# Tuning a minibinder against a bacterial DUF6922 protein

The starting design is a 66-residue minibinder that lays two helices and an N-terminal loop against a largely helical surface of its target, a bacterial DUF6922 domain-containing protein. All structures and binding outcomes here are computed predictions, with no assay behind them.

Target sequence: MAGSSYHGIAMTEQIESKVRNDMKLPEFLFPLFWEYYPETIDIVKHAGPIMDRIMERGSWASMLWLRRTYSKDQLVSFLEKRGNRILPSRELNYWALISGIPPEKRQKWLEKARGRHHVWRGRHSH

Starting binder: QHPEDYPSPEEQRSFLEEGQRVFANGADPAEVLEIAEDFLSLDREIMSPELRRETREFLARLRAAA

Co-folded model of the target and the binder:
Amino acid sequence: MAGSSYHGIAMTEQIESKVRNDMKLPEFLFPLFWEYYPETIDIVKHAGPIMDRIMERGSWASMLWLRRTYSKDQLVSFLEKRGNRILPSRELNYWALISGIPPEKRQKWLEKARGRHHVWRGRHSH
Amino acid sequence: QHPEDYPSPEEQRSFLEEGQRVFANGADPAEVLEIAEDFLSLDREIMSPELRRETREFLARLRAAA
Repeated sequence: MAGSSYHGIAMTEQIESKVRNDMKLPEFLFPLFWEYYPETIDIVKHAGPIMDRIMERGSWASMLWLRRTYSKDQLVSFLEKRGNRILPSRELNYWALISGIPPEKRQKWLEKARGRHHVWRGRHSH
Repeated sequence: QHPEDYPSPEEQRSFLEEGQRVFANGADPAEVLEIAEDFLSLDREIMSPELRRETREFLARLRAAA
């Protein structure tokens, strides 16, 4: 996506208070969101991108925060709408299991995830 | 089987060690326990006996602290 480019005109917005603390992304997560101004991320509005990035790349601390912040229904909804189409098979296997996705559906998702990987000949395509 | 669906043995150990560090650094034992139980549930059959034992010991410490 060409939109990965940094927007350099927002240098002074790093100290804004437009987003309340209870809706702001915690600072320890900022490195996962280098493509954005992390202080402007709203955990309600941007829930989808947050779940995507943490499920793909999160540490224990980020996983604890994610499970505390979003309901099981929100995790399931993300997986059914997007996660099963974009997550690598290892991460999809884990998150589908803990979210309670039925084993047959999980296996079907994994088959497709492995097929995507082979078609792209590795991880270089994204 | 499809090994790409699972972490490697090195990744499994690294994951356990990170969980132990997170617990030692003061994370809520009940929350850590949930993640650790899910990890064991998914990976039990592919874990070495030694790693499985260490994971069960960690779970026991978490349960005692929770």

The binder's F15, E18, V22, V32 and I35 gather around the target's W60. On binder helix 2, the acidic E31, E34 and D38 face target R67 and R68, while L42 rests against target N93, Y94 and L97. The binder's opening loop reaches target S89, R90, N93, L110 and R114.

Each variant is made from the best design so far, called the reference, and compared with it. Mutations are always in the binder.

## E31I/E34R/D38S

E31 forms a salt bridge with target R68, E34 and D38 pair with R67, and D38 also touches I98. With all three replaced, the binder may well bind far less avidly.

The model cannot place this variant reliably. Removing three acids and adding a positive charge opposite two arginines probably spoils the charge match.

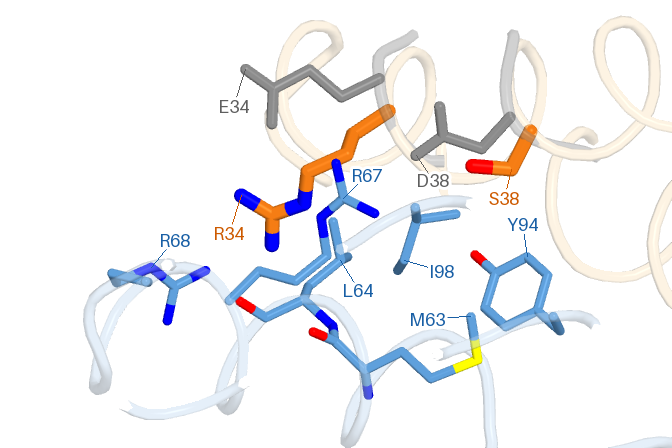
D38S and E34R near target R67, R68 and I98, overlaid on the earlier design's pose, with old side chains gray, new ones orange and target residues blue. These views use one predicted model apiece and draw its polar contacts as dashes; some don't hold up in repeat predictions, and the text doesn't count them.

## D5N/E34L/L42F

D5 hydrogen-bonds to target S89 and N93 and pairs with R114. E34 pairs with target R67, and L42 lies against N93, Y94 and L97. Per the model, binding moves sharply downward.

No dependable bound structure emerges. Lost charges or crowding by the phenylalanine could be responsible, and their effects cannot be separated.

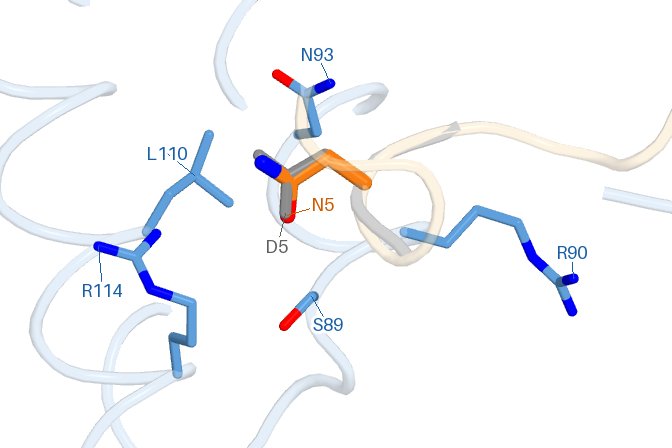
D5N beside target S89, N93, L110 and R114.

## P7L/I35Q/E45G

P7 touches target R90, I35 sits among W60, M63, L64 and R67, and E45 has no lasting target contact. For predicted binding, the combination is beneficial, and it becomes the reference.

L7 still touches R90, and G45 makes no steady contact. Q35 stays against W60 and L64 and adds a hydrogen bond to the W60 backbone, while binder A36 now meets W60 too. An amide that satisfies a backbone group in a greasy patch is a plausible gain, though the other mutations may contribute.

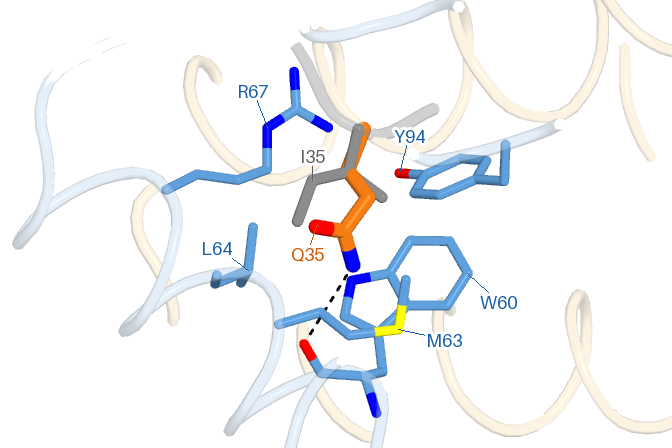
I35Q among target W60, M63, L64 and R67.

## H2K/E18L

H2 leans on target R114. E18 contacts target S59 and W60 and hydrogen-bonds to the W60 backbone. With these mutations, the binder is expected to bind far less avidly.

Its placement is too uncertain to read contacts from. Lysine may repel R114, and leucine's side chain cannot hydrogen-bond, but neither change is tested alone.

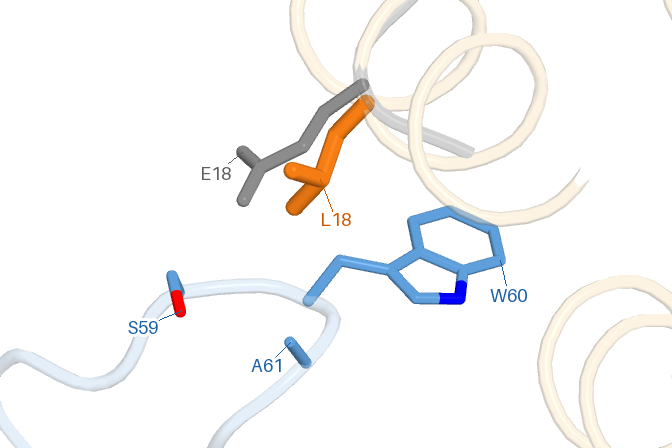
E18L near target S59, W60 and A61, overlaid on the earlier design's pose.

## S41L

S41, on helix 2, only grazes target L97. Modelled binding moves upward with leucine here, and S41L is carried forward.

L41 settles against L97, and binder D5 gains contact with target N93. The longer, nonpolar side chain likely covers hydrophobic surface that serine could hardly reach.

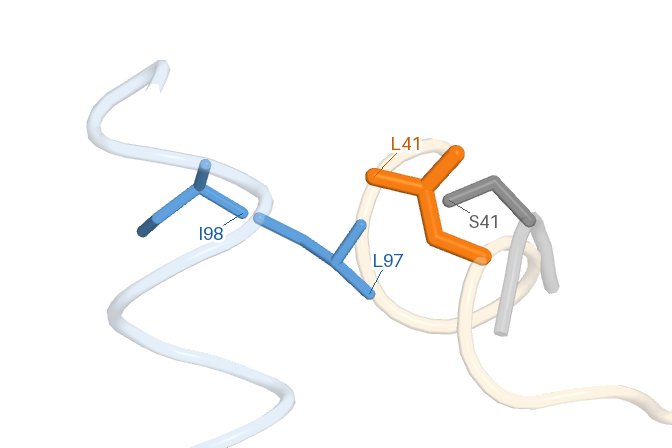
S41L beside target L97 and I98.

## D38Q

D38 forms a salt bridge with target R67 and touches Y94 and I98. Glutamine here is predicted to be very harmful to binding.

Q38 still touches I98 and hydrogen-bonds to R67, but the salt bridge and Y94 contact are gone. A neutral, longer side chain seems a poor substitute for a compact acid at this spot.

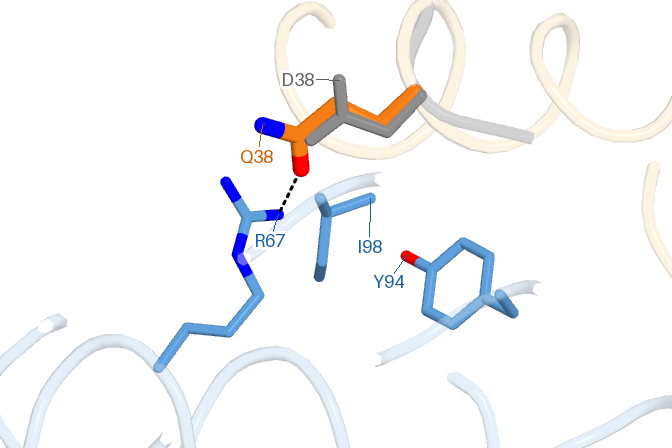
D38Q with target R67, Y94 and I98.

## E31D/D43Y

E31 pairs with target R68, while D43 has no persistent partner on the target. With E31D/D43Y, the binder is predicted to bind more avidly, and both mutations join the reference.

D31 keeps the salt bridge and also nestles against R68, so the shorter acid may fit better. Y43 makes no steady target contact, but an indirect contribution remains possible.

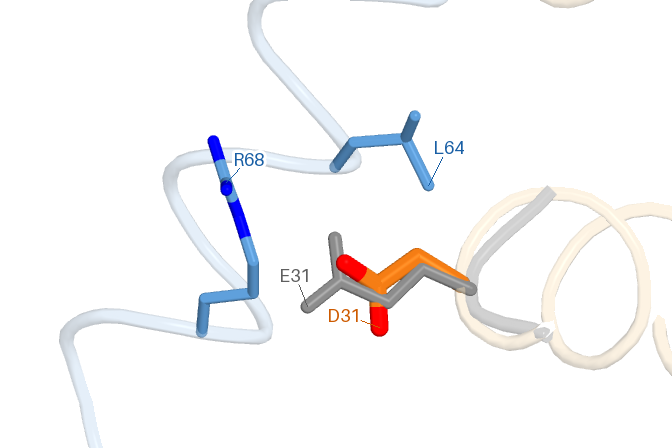
E31D beside target L64 and R68.

## V32Q

V32 rests against target W60. Per the model, binding after V32Q moves steeply downward.

Q32 leaves W60 and merely brushes target L64. Nearby, binder Q35 loses its hydrogen bond to W60 and its contact with M63, and E34 sits less closely against R67. Replacing a compact hydrophobe with a longer polar residue appears to unsettle this stretch of helix 2.

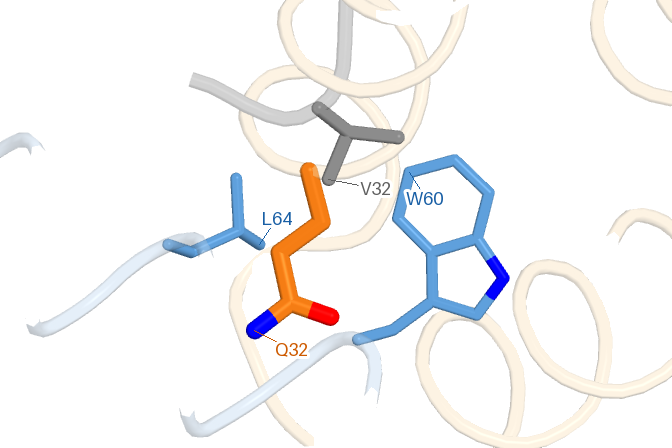
V32Q with target W60 and L64.

## H2L/F15L/E18L

H2 touches target R114. F15 and E18 both contact and hydrogen-bond to target W60, and F15 also reaches M63. For computed binding, the three leucines are very harmful.

The model finds no trustworthy arrangement. Changing two neighbors of W60 at once may be costly, but so may losing H2.

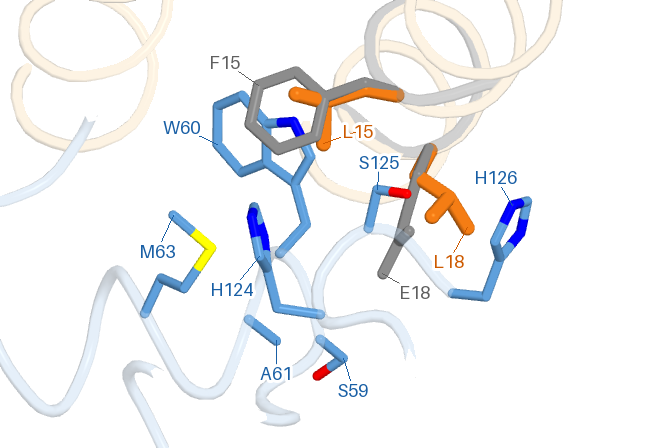
E18L and F15L near target S59, W60 and M63, overlaid on the earlier design's pose.

## E4R

E4 lies against target R114 and hydrogen-bonds to S89 through its own backbone. With the charge reversed, the binder is expected to bind about as before, and the reference stays.

R4 keeps both interactions, although binder Q35 loses touch with target M63. A backbone hydrogen bond needs no particular side chain, which probably explains the tolerance.

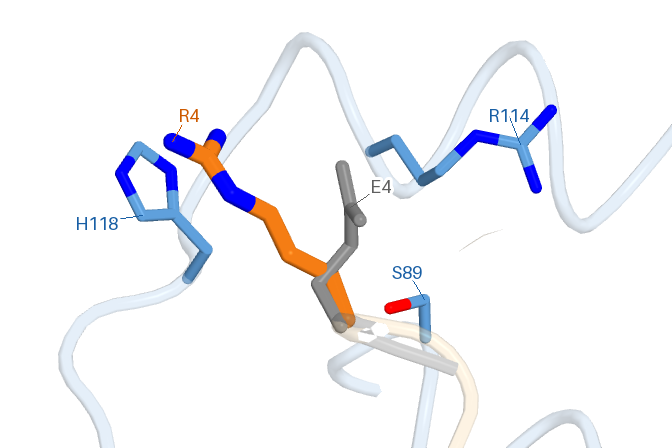
E4R near target S89, R114 and H118.

## E18V/E34A/A36V

E18 hydrogen-bonds to the backbone of target W60, E34 pairs with R67, and A36 just skims W60. Modelled binding moves neither up nor down to any clear degree, so these mutations are not kept.

Both valines contact W60, and A34 hydrogen-bonds to R67 through its backbone. The E18 hydrogen bond, the E34 salt bridge and binder F15's contact with target M63 disappear. Either they matter little or the new contacts compensate.

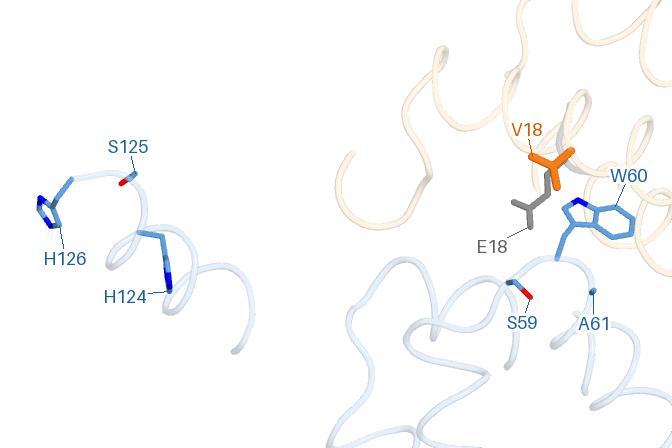
E18V beside target S59, W60 and A61.

## D5E/Q35E

D5 engages target S89, N93, L110 and R114. Q35 hydrogen-bonds to the backbone of target W60, amid M63, L64 and R67. Glutamate at both positions is predicted to be very harmful.

E5 keeps the R114 salt bridge but loses S89, and binder E4 lets go of S89 and R114. E35 gives up the W60 hydrogen bond, gaining one to target Y94 and a salt bridge to R67. These new bonds apparently cannot offset the loosened loop, the lost backbone bond, or both.

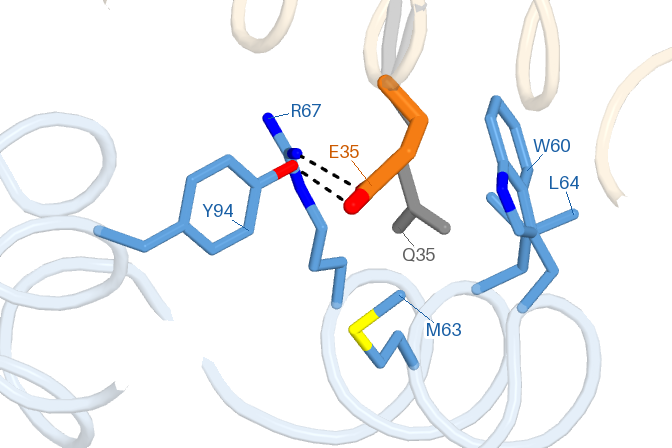
Q35E among target W60, L64, R67 and Y94.

## E4A

E4 meets target S89 with its backbone and also touches R114. Trimmed to alanine here, the binder may well bind just as before, and the reference is unchanged.

A4 preserves both contacts, further suggesting that the main chain does the work.

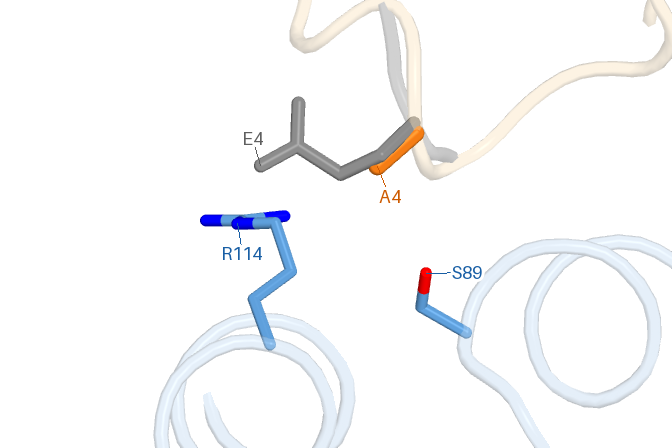
E4A with target S89 and R114.

## D5Y/Q35W

D5 ties the loop to target S89, N93 and R114, and Q35 sits against W60 and its neighbors. Per the model, binding falls far below the reference with aromatics at both sites.

There is no reliable structure to inspect. The large rings may crowd these sites as well as disrupt their polar interactions.

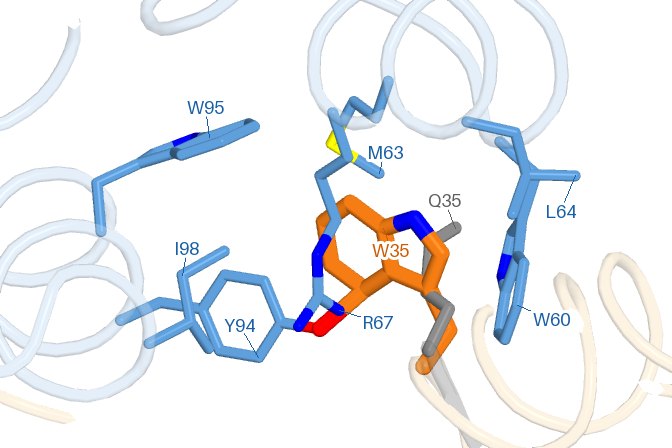
Q35W among target W60, M63, L64, R67 and Y94.

## E34D

E34 lies along target R67 and forms a salt bridge with it. For predicted binding, shortening it is essentially inconsequential, and E34 stays.

D34 hardly reaches R67. This salt bridge therefore looks dispensable, perhaps because binder D38 pairs with the same arginine.

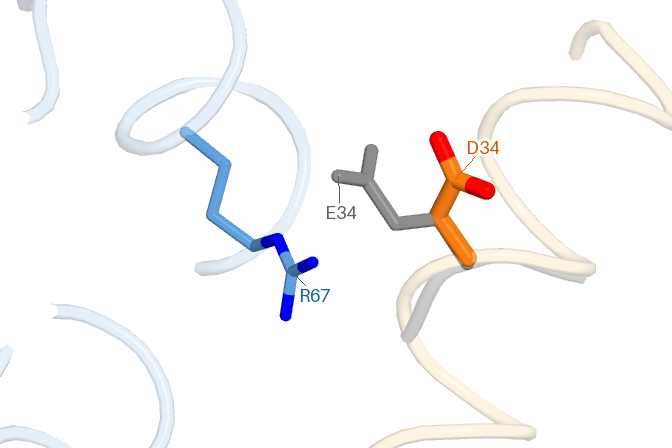
E34D beside target R67.

## Y6V/L7R/L41F

Y6 lightly touches target R90 and N93, L7 rests on R90, and L41 on L97. With these mutations, the binder is expected to bind less avidly.

V6 remains marginal, and F41 keeps the L97 contact. R7 still touches R90 but brings a positive charge close to it. Repulsion is a reasonable suspect, though the other changes may share the cost.

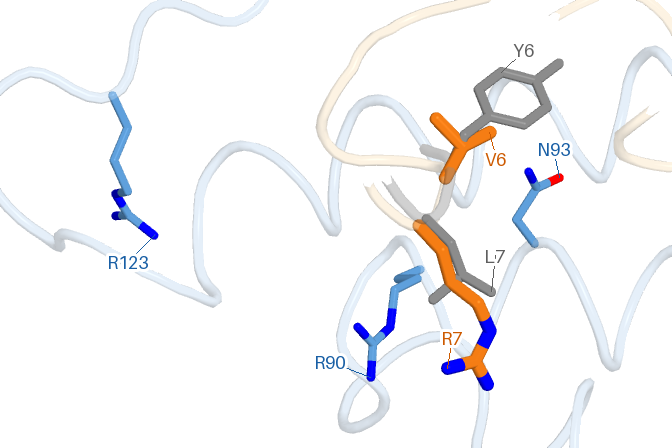
L7R and Y6V near target R90 and N93.

## E18N

E18 touches target W60 and hydrogen-bonds to its backbone. Computed binding after E18N stays about level, and the reference holds.

N18 keeps the contact without the hydrogen bond, suggesting that neither that bond nor the charge is essential.

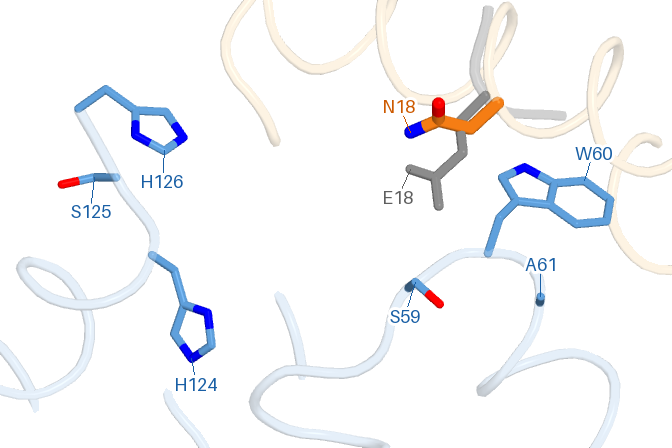
E18N beside target S59, W60 and A61.

## E4D/F15L/L42V

E4 meets target S89 and R114, F15 meets W60 and M63, and L42 meets N93, Y94 and L97. Shrinking all three has little consequence for predicted binding, and the variant is not adopted.

D4 keeps its contacts, L15 only leans on W60, and V42 loses N93. Binder A36 and F39 gain contact with W60, while E18 loses its close fit there and L41 parts from L97. The interface seems to redistribute its packing at little net cost.

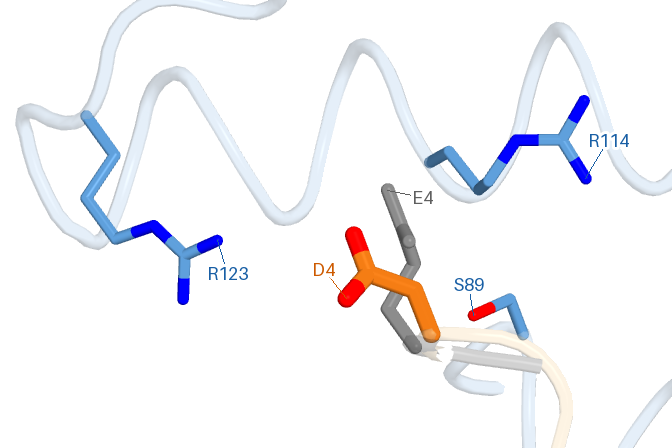
E4D near target S89, R114 and R123.

## E11K/E18Q

E11 forms a salt bridge with target R90, and E18 hydrogen-bonds to the W60 backbone. With E11K/E18Q, the binder is predicted to bind much as before, so the reference stands.

Q18 retains the hydrogen bond, while K11 puts like charges together at R90. Binder D31 gains contact with target L64 and A36 with W60, but F15 loses its hydrogen bond to W60 and V32 its contact there. The contacts do not explain why the charge reversal is tolerated.

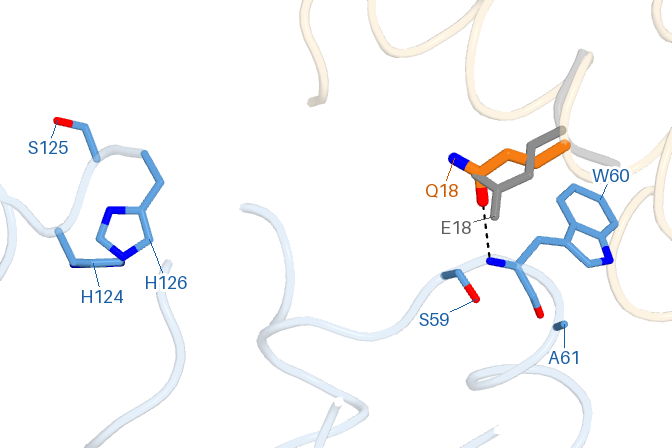
E18Q beside target S59, W60 and A61.

## The final design: P7L/E31D/I35Q/S41L/D43Y/E45G

The best design is the reference established by E31D/D43Y. It is predicted to bind far better than the start, and its interface is modelled with confidence.

Final binder: QHPEDYLSPEEQRSFLEEGQRVFANGADPADVLEQAEDFLLLYRGIMSPELRRETREFLARLRAAA

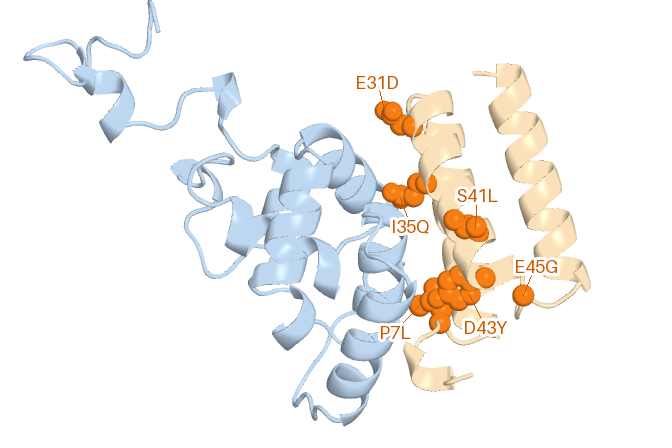
The final complex, with the target pale blue, the binder pale orange and side chains that differ from the start as orange spheres.

## What this target wants from a binder

The predictions favor a mostly hydrophobic surround for target W60, built from binder F15, V22 and a compact nonpolar residue at 32. Beside these, the best design has a neutral glutamine at 35 bonding to the W60 backbone, though that mutation was never tested alone. A second hydrophobic patch, at target Y94 and L97, suits leucine at binder position 41 and an aliphatic residue at 42.

Opposite target R67 and R68, the predictions favor acids, most clearly aspartate at binder position 38 and probably at 31 too. In the loop, D5 looks worth keeping for its bonds to target S89, N93 and R114. Every variant that replaces D5 or H2 fares far worse, although always alongside other mutations. Binder positions 4, 18 and 34 are more forgiving, and 11 may be as well.

The clearest things to avoid are neutralizing D38 and putting a long polar side chain at 32. On the weaker evidence of combined mutations, the predictions also disfavor stripping the acids from helix 2, glutamate or tryptophan at 35, leucine at 18, and a positive charge at 7 next to target R90.